Designing a nanobody against a Mycoplasma plasmid replication protein

The target is a putative plasmid replication protein from Mycoplasma: MSWQTSKQKEWCVISYPGESEHLDWKERLSKLPFIVKVATIIHDKDLDKNGNLKKLHRHSILCFEKDVDYTTAKTIIKQIFNIELIQPVYSIKKYYQYFTHSNQPNKFQYNSSKIEHLNGFNITEYR

The starting nanobody, numbered sequentially from its first residue: QVQLVESGGGLVQPGRSLRLSCAASGYTLSNEIVAWYRQAPGKQRELVASILSDGTTFYADSVKGRFTISRDNGKNTVYLQMNSLKPEDTAVYYCNVPLSDYWGQGTQVTVSS

The two are predicted to dock like this:
Amino acid sequence: MSWQTSKQKEWCVISYPGESEHLDWKERLSKLPFIVKVATIIHDKDLDKNGNLKKLHRHSILCFEKDVDYTTAKTIIKQIFNIELIQPVYSIKKYYQYFTHSNQPNKFQYNSSKIEHLNGFNITEYR
Amino acid sequence: QVQLVESGGGLVQPGRSLRLSCAASGYTLSNEIVAWYRQAPGKQRELVASILSDGTTFYADSVKGRFTISRDNGKNTVYLQMNSLKPEDTAVYYCNVPLSDYWGQGTQVTVSS
Repeated sequence: MSWQTSKQKEWCVISYPGESEHLDWKERLSKLPFIVKVATIIHDKDLDKNGNLKKLHRHSILCFEKDVDYTTAKTIIKQIFNIELIQPVYSIKKYYQYFTHSNQPNKFQYNSSKIEHLNGFNITEYR
Repeated sequence: QVQLVESGGGLVQPGRSLRLSCAASGYTLSNEIVAWYRQAPGKQRELVASILSDGTTFYADSVKGRFTISRDNGKNTVYLQMNSLKPEDTAVYYCNVPLSDYWGQGTQVTVSS
């Protein structure tokens, strides 16, 4: 099934602080007339296959209160992060592990204290 | 020039219905989150209802089951159908596009016997 036909609560995005990402993305999130729970981390130490530093980027998981279709999620996330490319998240716990690279042993390991949680995001609520 | 224009307010008796309209000009609503807020005298502005581009809706507990938000993209208009009106629904009602910070001028709804 194409992920572009998905209707679900959980979506992810990669954005670029200091570049295309809106400086006020947290304020934009707070202006929504409904709750979106967010977990987010900046990756500033990732390396490419040649050992060169990758461009600084942010991984974010967004959890809506209700299922939303791909087009709606894309439009909202574009307005918050200025990014059109989004994907559904089928396992919050697995994607959250990817934030620190705990499931990617050959990559830089980020400390879980670097993960920000907004609007009441709580990983213990997911399986 | 972007304008949001609310209409349909008025004075009605308790238990009656009103339909508010929010028509946009200079701006397309079809892919936007649109919300209705209300503000009674001496109170803070409060969220009443919102609608997403896929038709997903949210309602304040105080109006759930009585009010219905809808959109007609062909008319670039969002509606608030208000049934079973109560005196506590008396307020100025505002149409809003939250992420673009566009607001209408408001329309007065007064529910009084």

All structures and binding effects here are predictions rather than measurements, and they may be mistaken.

Trial 1. Under F58M, predicted affinity for the target goes down, so the starting design remains the baseline. F58, in the nanobody's CDR2 loop, lies against the target's F34, E65 and K66. Methionine reaches the same residues, but a flexible chain may fill the space less well than a flat ring. The hydrogen bond from nanobody S50 to the backbone of target P33 also disappears.

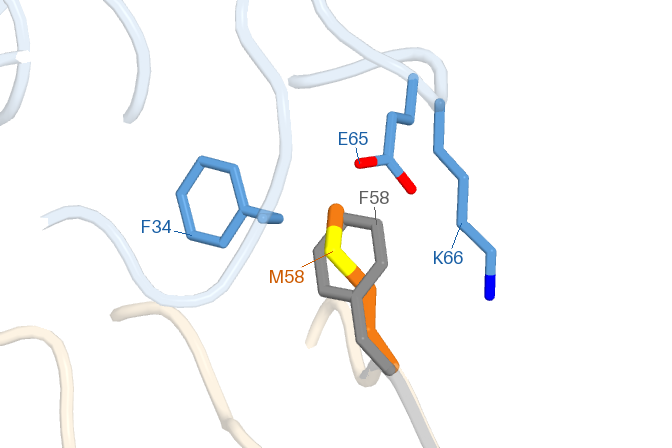
F58M beside target F34, E65 and K66, with the old side chain in gray, the new one in orange and target residues in blue. These views use one predicted model apiece and draw its polar contacts as dashes; some don't hold up in repeat predictions, and the text doesn't count them.

Trial 2. The modelled interaction between the target and the F58Y variant is essentially unaffected, and the baseline keeps F58. Tyrosine retains both the aromatic ring and the contacts with target F34, E65 and K66. Nanobody S50 loses its hydrogen bond here too, which suggests that methionine's problem lies more in the missing ring than in that bond.

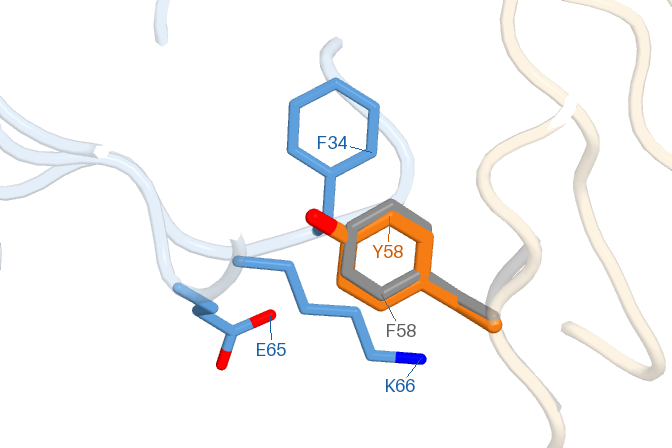
F58Y with the target's F34, E65 and K66.

Trial 3. The effect of S53G on predicted binding is positive, and this variant becomes the baseline. The CDR2 serine forms a hydrogen bond with target T72, whereas glycine only grazes that residue. Nanobody E32 also loses its hydrogen bond to target Q79, so the contacts do not explain the gain. One possibility is that glycine lets the loop adopt a more comfortable backbone shape.

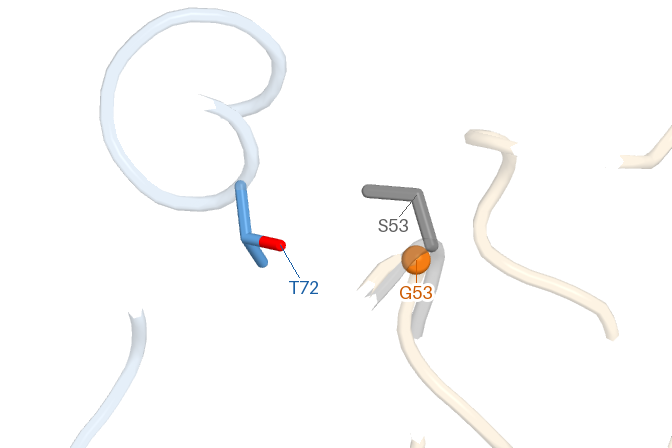
S53G next to target T72.

Trial 4. Expected consequence of S50Y: weakened binding. In CDR2, the small serine sits against target P33 and hydrogen-bonds to its backbone. Tyrosine gives up that bond and touches both P33 and F34. Although nanobody E32 regains its bond to target Q79, the nanobody's A35, L52 and F58 lose contact with target P33, I76 and F34, respectively. The large ring seems to make room for itself at its neighbours' expense, and S50 stays.

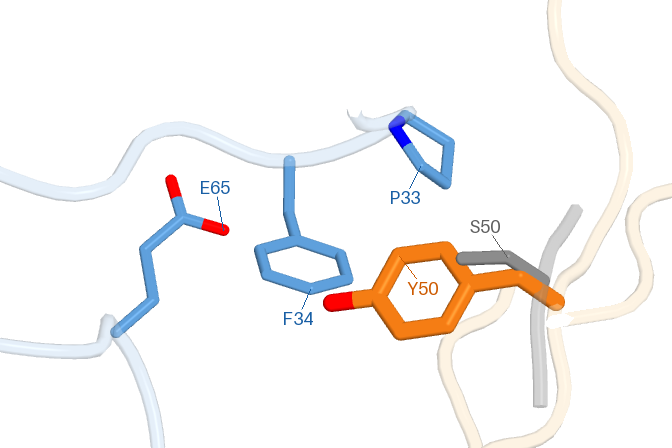
S50Y among target P33, F34 and E65.

Trial 5. Under D54Q, computed affinity drops sharply. D54 in CDR2 might look unfavorable, since its negative charge is close to that of target D69. Yet it rests against target D69 and T72, hydrogen-bonds to the D69 backbone, and uses its own backbone to bond to T72. Glutamine instead touches target T71 and bonds to T75. Meanwhile, nanobody I33 parts from target F34 and I76, and nanobody S50 loses its hydrogen bond. The short aspartate probably helps position the whole loop, and it is retained.

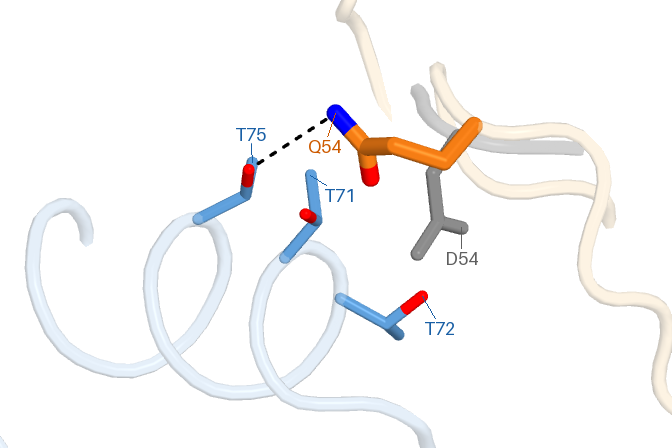
D54Q with target T71, T72 and T75, the old nanobody overlaid on the new pose.

Trial 6. The predicted interaction between the target and the F58Q variant suffers badly. Glutamine still meets target F34 and K66 and even adds a hydrogen bond to E65. However, nanobody S50 loses its bond, and nanobody L52 no longer reaches target I76. A new polar contact appears to be poor compensation for the ring's broad nonpolar surface, so the baseline is unchanged.

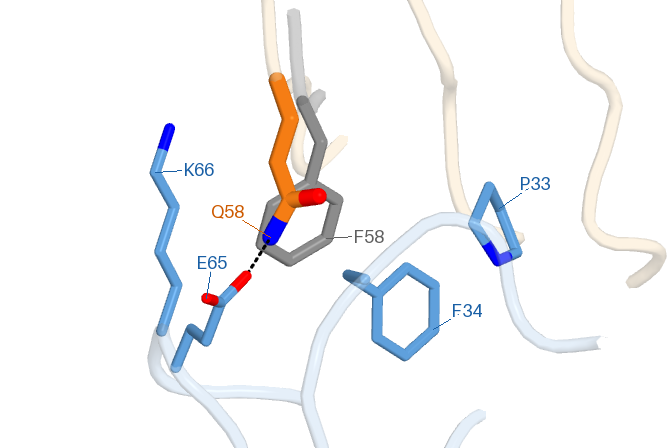
F58Q alongside target P33, F34, E65 and K66.

Trial 7. The effect of A35V on modelled binding is strongly negative. A35 in CDR1 touches target P33, as does the valine that replaces it, and the only contact lost is the hydrogen bond from nanobody S50. That hardly accounts for so large a drop. The branched side chain may be too bulky for the space beside the proline. Alanine stays.

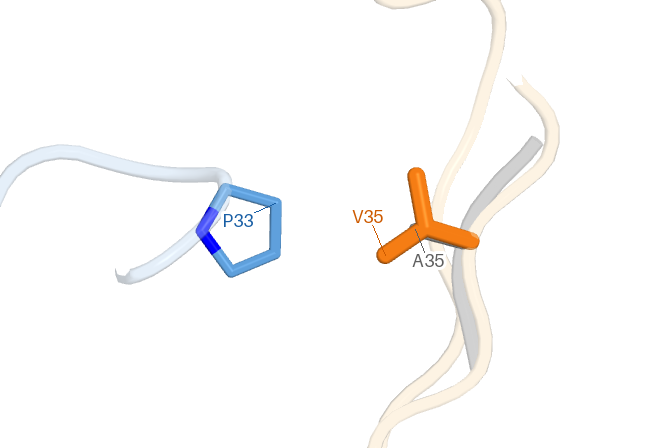
A35V next to target P33.

Trial 8. Predicted consequence of F58E: greatly weakened binding. Glutamate forms a salt bridge with target K66, but it also brings a negative charge close to target E65 and gives up the ring's contact with F34. As with glutamine, nanobody S50 loses its bond and L52 separates from target I76. The lost packing and the charge repulsion probably outweigh the salt bridge, and F58 is kept.

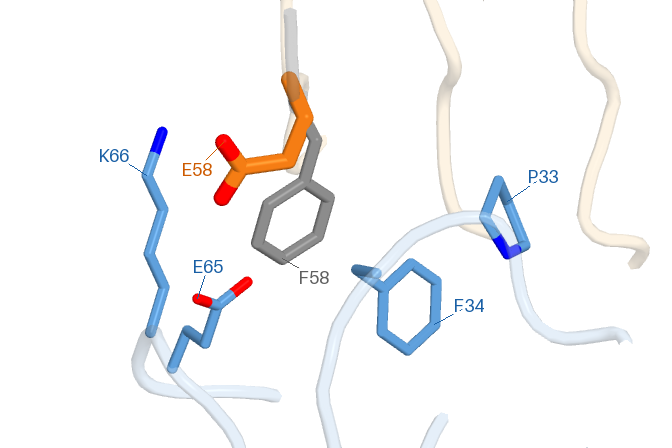
F58E with target P33, F34, E65 and K66.

Trial 9. Under I33V, predicted affinity goes up, making S53G/I33V the baseline. Valine is one carbon smaller than isoleucine, yet at this CDR1 position it keeps the contacts with target P33, F34 and I76. Elsewhere in the nanobody, E32 recovers its hydrogen bond to target Q79 and L99 now reaches target I76, while S50 loses its bond. Trimming the side chain may let the surrounding loops settle closer to the target's helix.

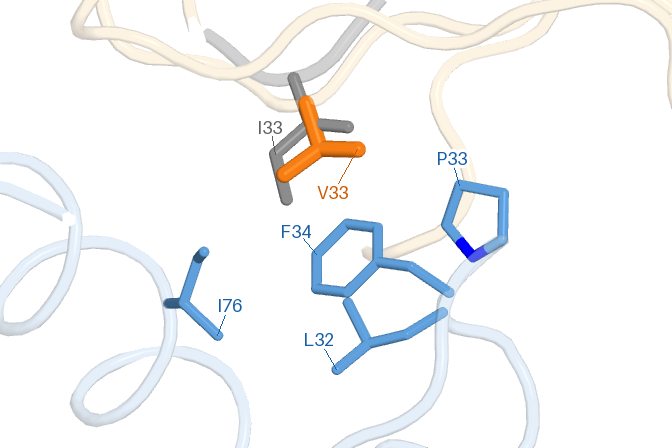
I33V among the target's L32, P33, F34 and I76.

Trial 10. The computed interaction between the target and the P98A variant is about the same as for the baseline. Either residue at this CDR3 position touches target P33. Nanobody S50 regains its bond and L99 exchanges target I76 for K31, while nanobody E32 loses its bond to target Q79 and F58 its contact with target E65. These changes seem to cancel out, and the substitution is not carried forward.

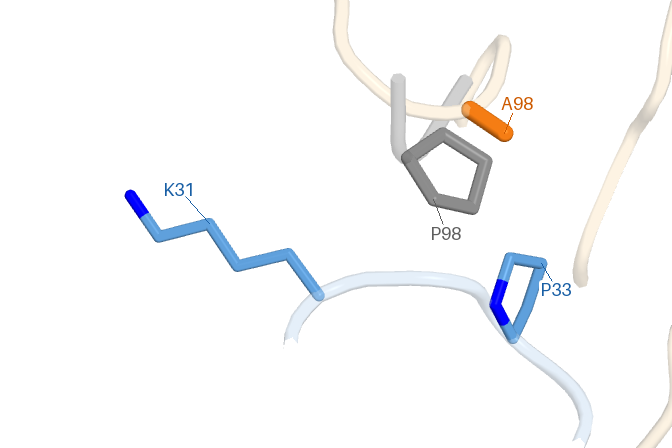
P98A beside target K31 and P33.

Trial 11. The effect of G53Y on binding is predicted to be heavily negative. Tyrosine lies against target T72, which glycine only brushes, and nanobody S50 recovers its bond, but nanobody L99 loses target I76. These contacts alone do not explain the size of the loss. With serine also faring worse than glycine, this part of CDR2 probably has little room for a side chain or needs glycine's backbone freedom. G53 remains.

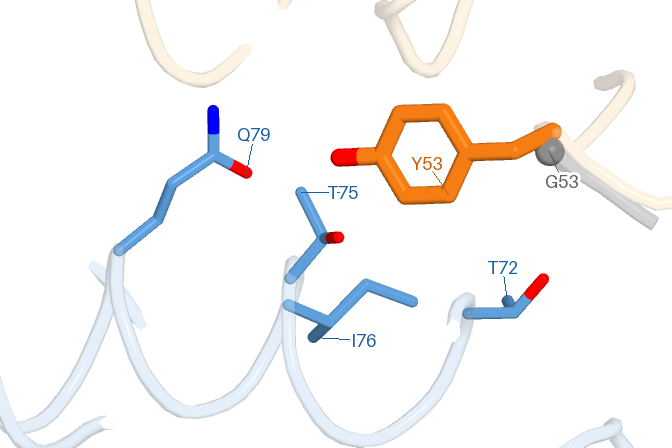
G53Y with target T72, T75, I76 and Q79.

Trial 12. Modelled consequence of L99W: preserved binding. The CDR3 leucine contacts target L32, I76 and Q79. Tryptophan leaves I76, extends to target R28 and K31, and hydrogen-bonds to the R28 backbone. Nanobody S50 and T56 gain bonds to the backbones of target P33 and D67, respectively, while nanobody E32 loses its bond to target Q79 and F58 parts from target E65. There appears to be room for a large residue, but the new contacts bring no clear advantage, so the baseline keeps leucine.

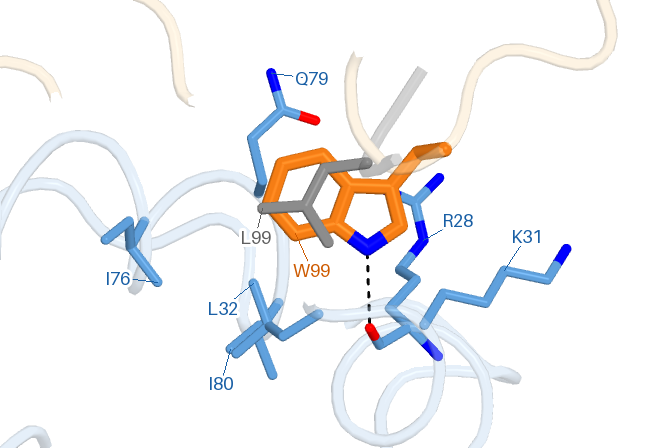
L99W among target R28, K31, L32, I76, Q79 and I80.

Trial 13. Under F58Y, now tried on the S53G/I33V baseline, expected affinity holds steady. Tyrosine meets target F34, E65 and K66 just as phenylalanine does, and no other contact changes. As before, the ring seems to be what matters, with the hydroxyl neither helping nor hurting. Phenylalanine stays.

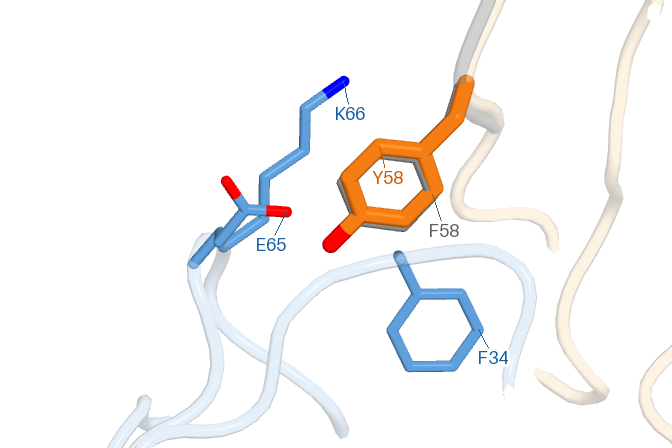
F58Y shown with target F34, E65 and K66.

Trial 14. The predicted interaction between the target and the L52K variant suffers severely. L52 in CDR2 nestles against target F34, T72 and I76, a largely nonpolar patch. The lysine variant cannot be placed reliably on the target, so it has no contacts to interpret. A likely cause is the cost of taking a charged group out of water and burying it there. Leucine is retained.

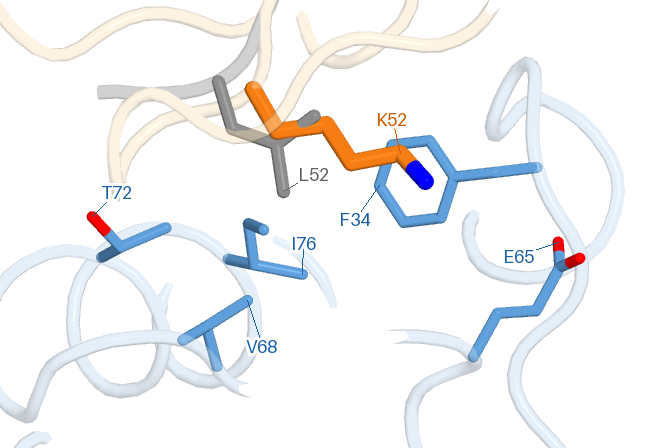
L52K overlaid on the earlier design's pose, with target F34, E65, V68, T72 and I76.

Trial 15. The effect of V33F on computed binding is strongly negative. Phenylalanine keeps valine's contacts with target P33, F34 and I76 and adds target L32 and Q79. Nanobody S50 regains its bond, but the contacts that arrived with I33V vanish: nanobody E32 with target Q79, and nanobody L99 with target I76. The ring may prop the surfaces apart, which would fit valine also outperforming isoleucine. V33 stays in the baseline.

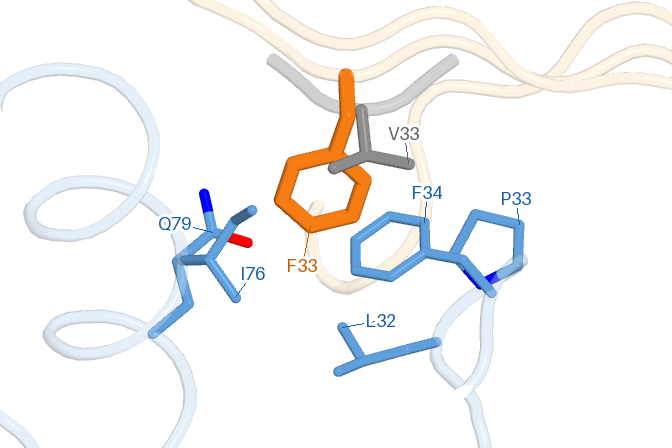
V33F among the target's L32, P33, F34, I76 and Q79.

Trial 16. Expected consequence of E32H: binding much as before. In CDR1, glutamate's hydrogen bond to target Q79 gives way to a contact between histidine and target T75. Nanobody S100 now bonds to Q79 instead, which may make up for the loss. The substitution is not adopted.

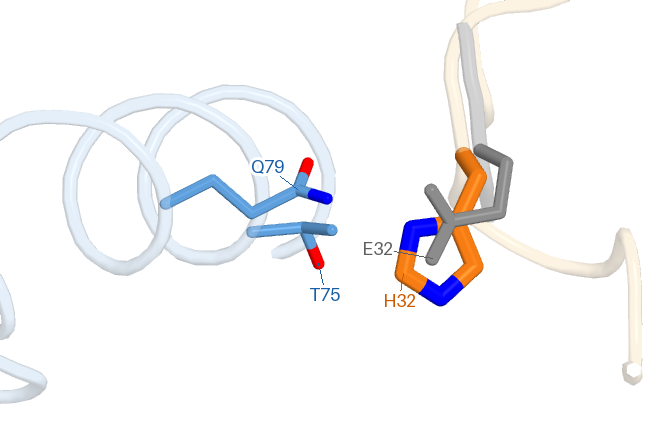
E32H beside target T75 and Q79.

The best design overall is S53G/I33V, predicted to bind far better than the starting nanobody: QVQLVESGGGLVQPGRSLRLSCAASGYTLSNEVVAWYRQAPGKQRELVASILGDGTTFYADSVKGRFTISRDNGKNTVYLQMNSLKPEDTAVYYCNVPLSDYWGQGTQVTVSS

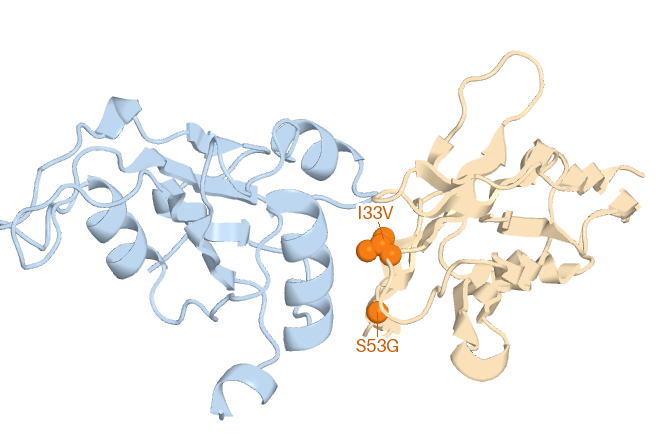
The whole final complex, with the target in pale blue, the nanobody in pale orange and the side chains that differ from the start as orange spheres.

The predictions favor a binder that fits closely around the target's nonpolar P33, F34 and I76. Nanobody positions 33, 52 and 58 appear to carry much of this interface. Position 33 does best with a compact valine, position 52 with its hydrophobic leucine, and position 58 with an aromatic ring, either phenylalanine or tyrosine, spanning target F34, E65 and K66. Beside them, nanobody D54 supplies a polar anchor to target D69 and T72.

Around that core, the predictions favor small nanobody residues: A35 and S50 next to target P33, and G53 next to target T72. Nanobody positions 32, 98 and 99 are more forgiving, each accepting the one substitution tried. The changes to avoid are extra bulk at 33, 35, 50 or 53, a charged lysine at 52, a longer glutamine at 54, and loss of the ring at 58, even in exchange for a hydrogen bond or a salt bridge.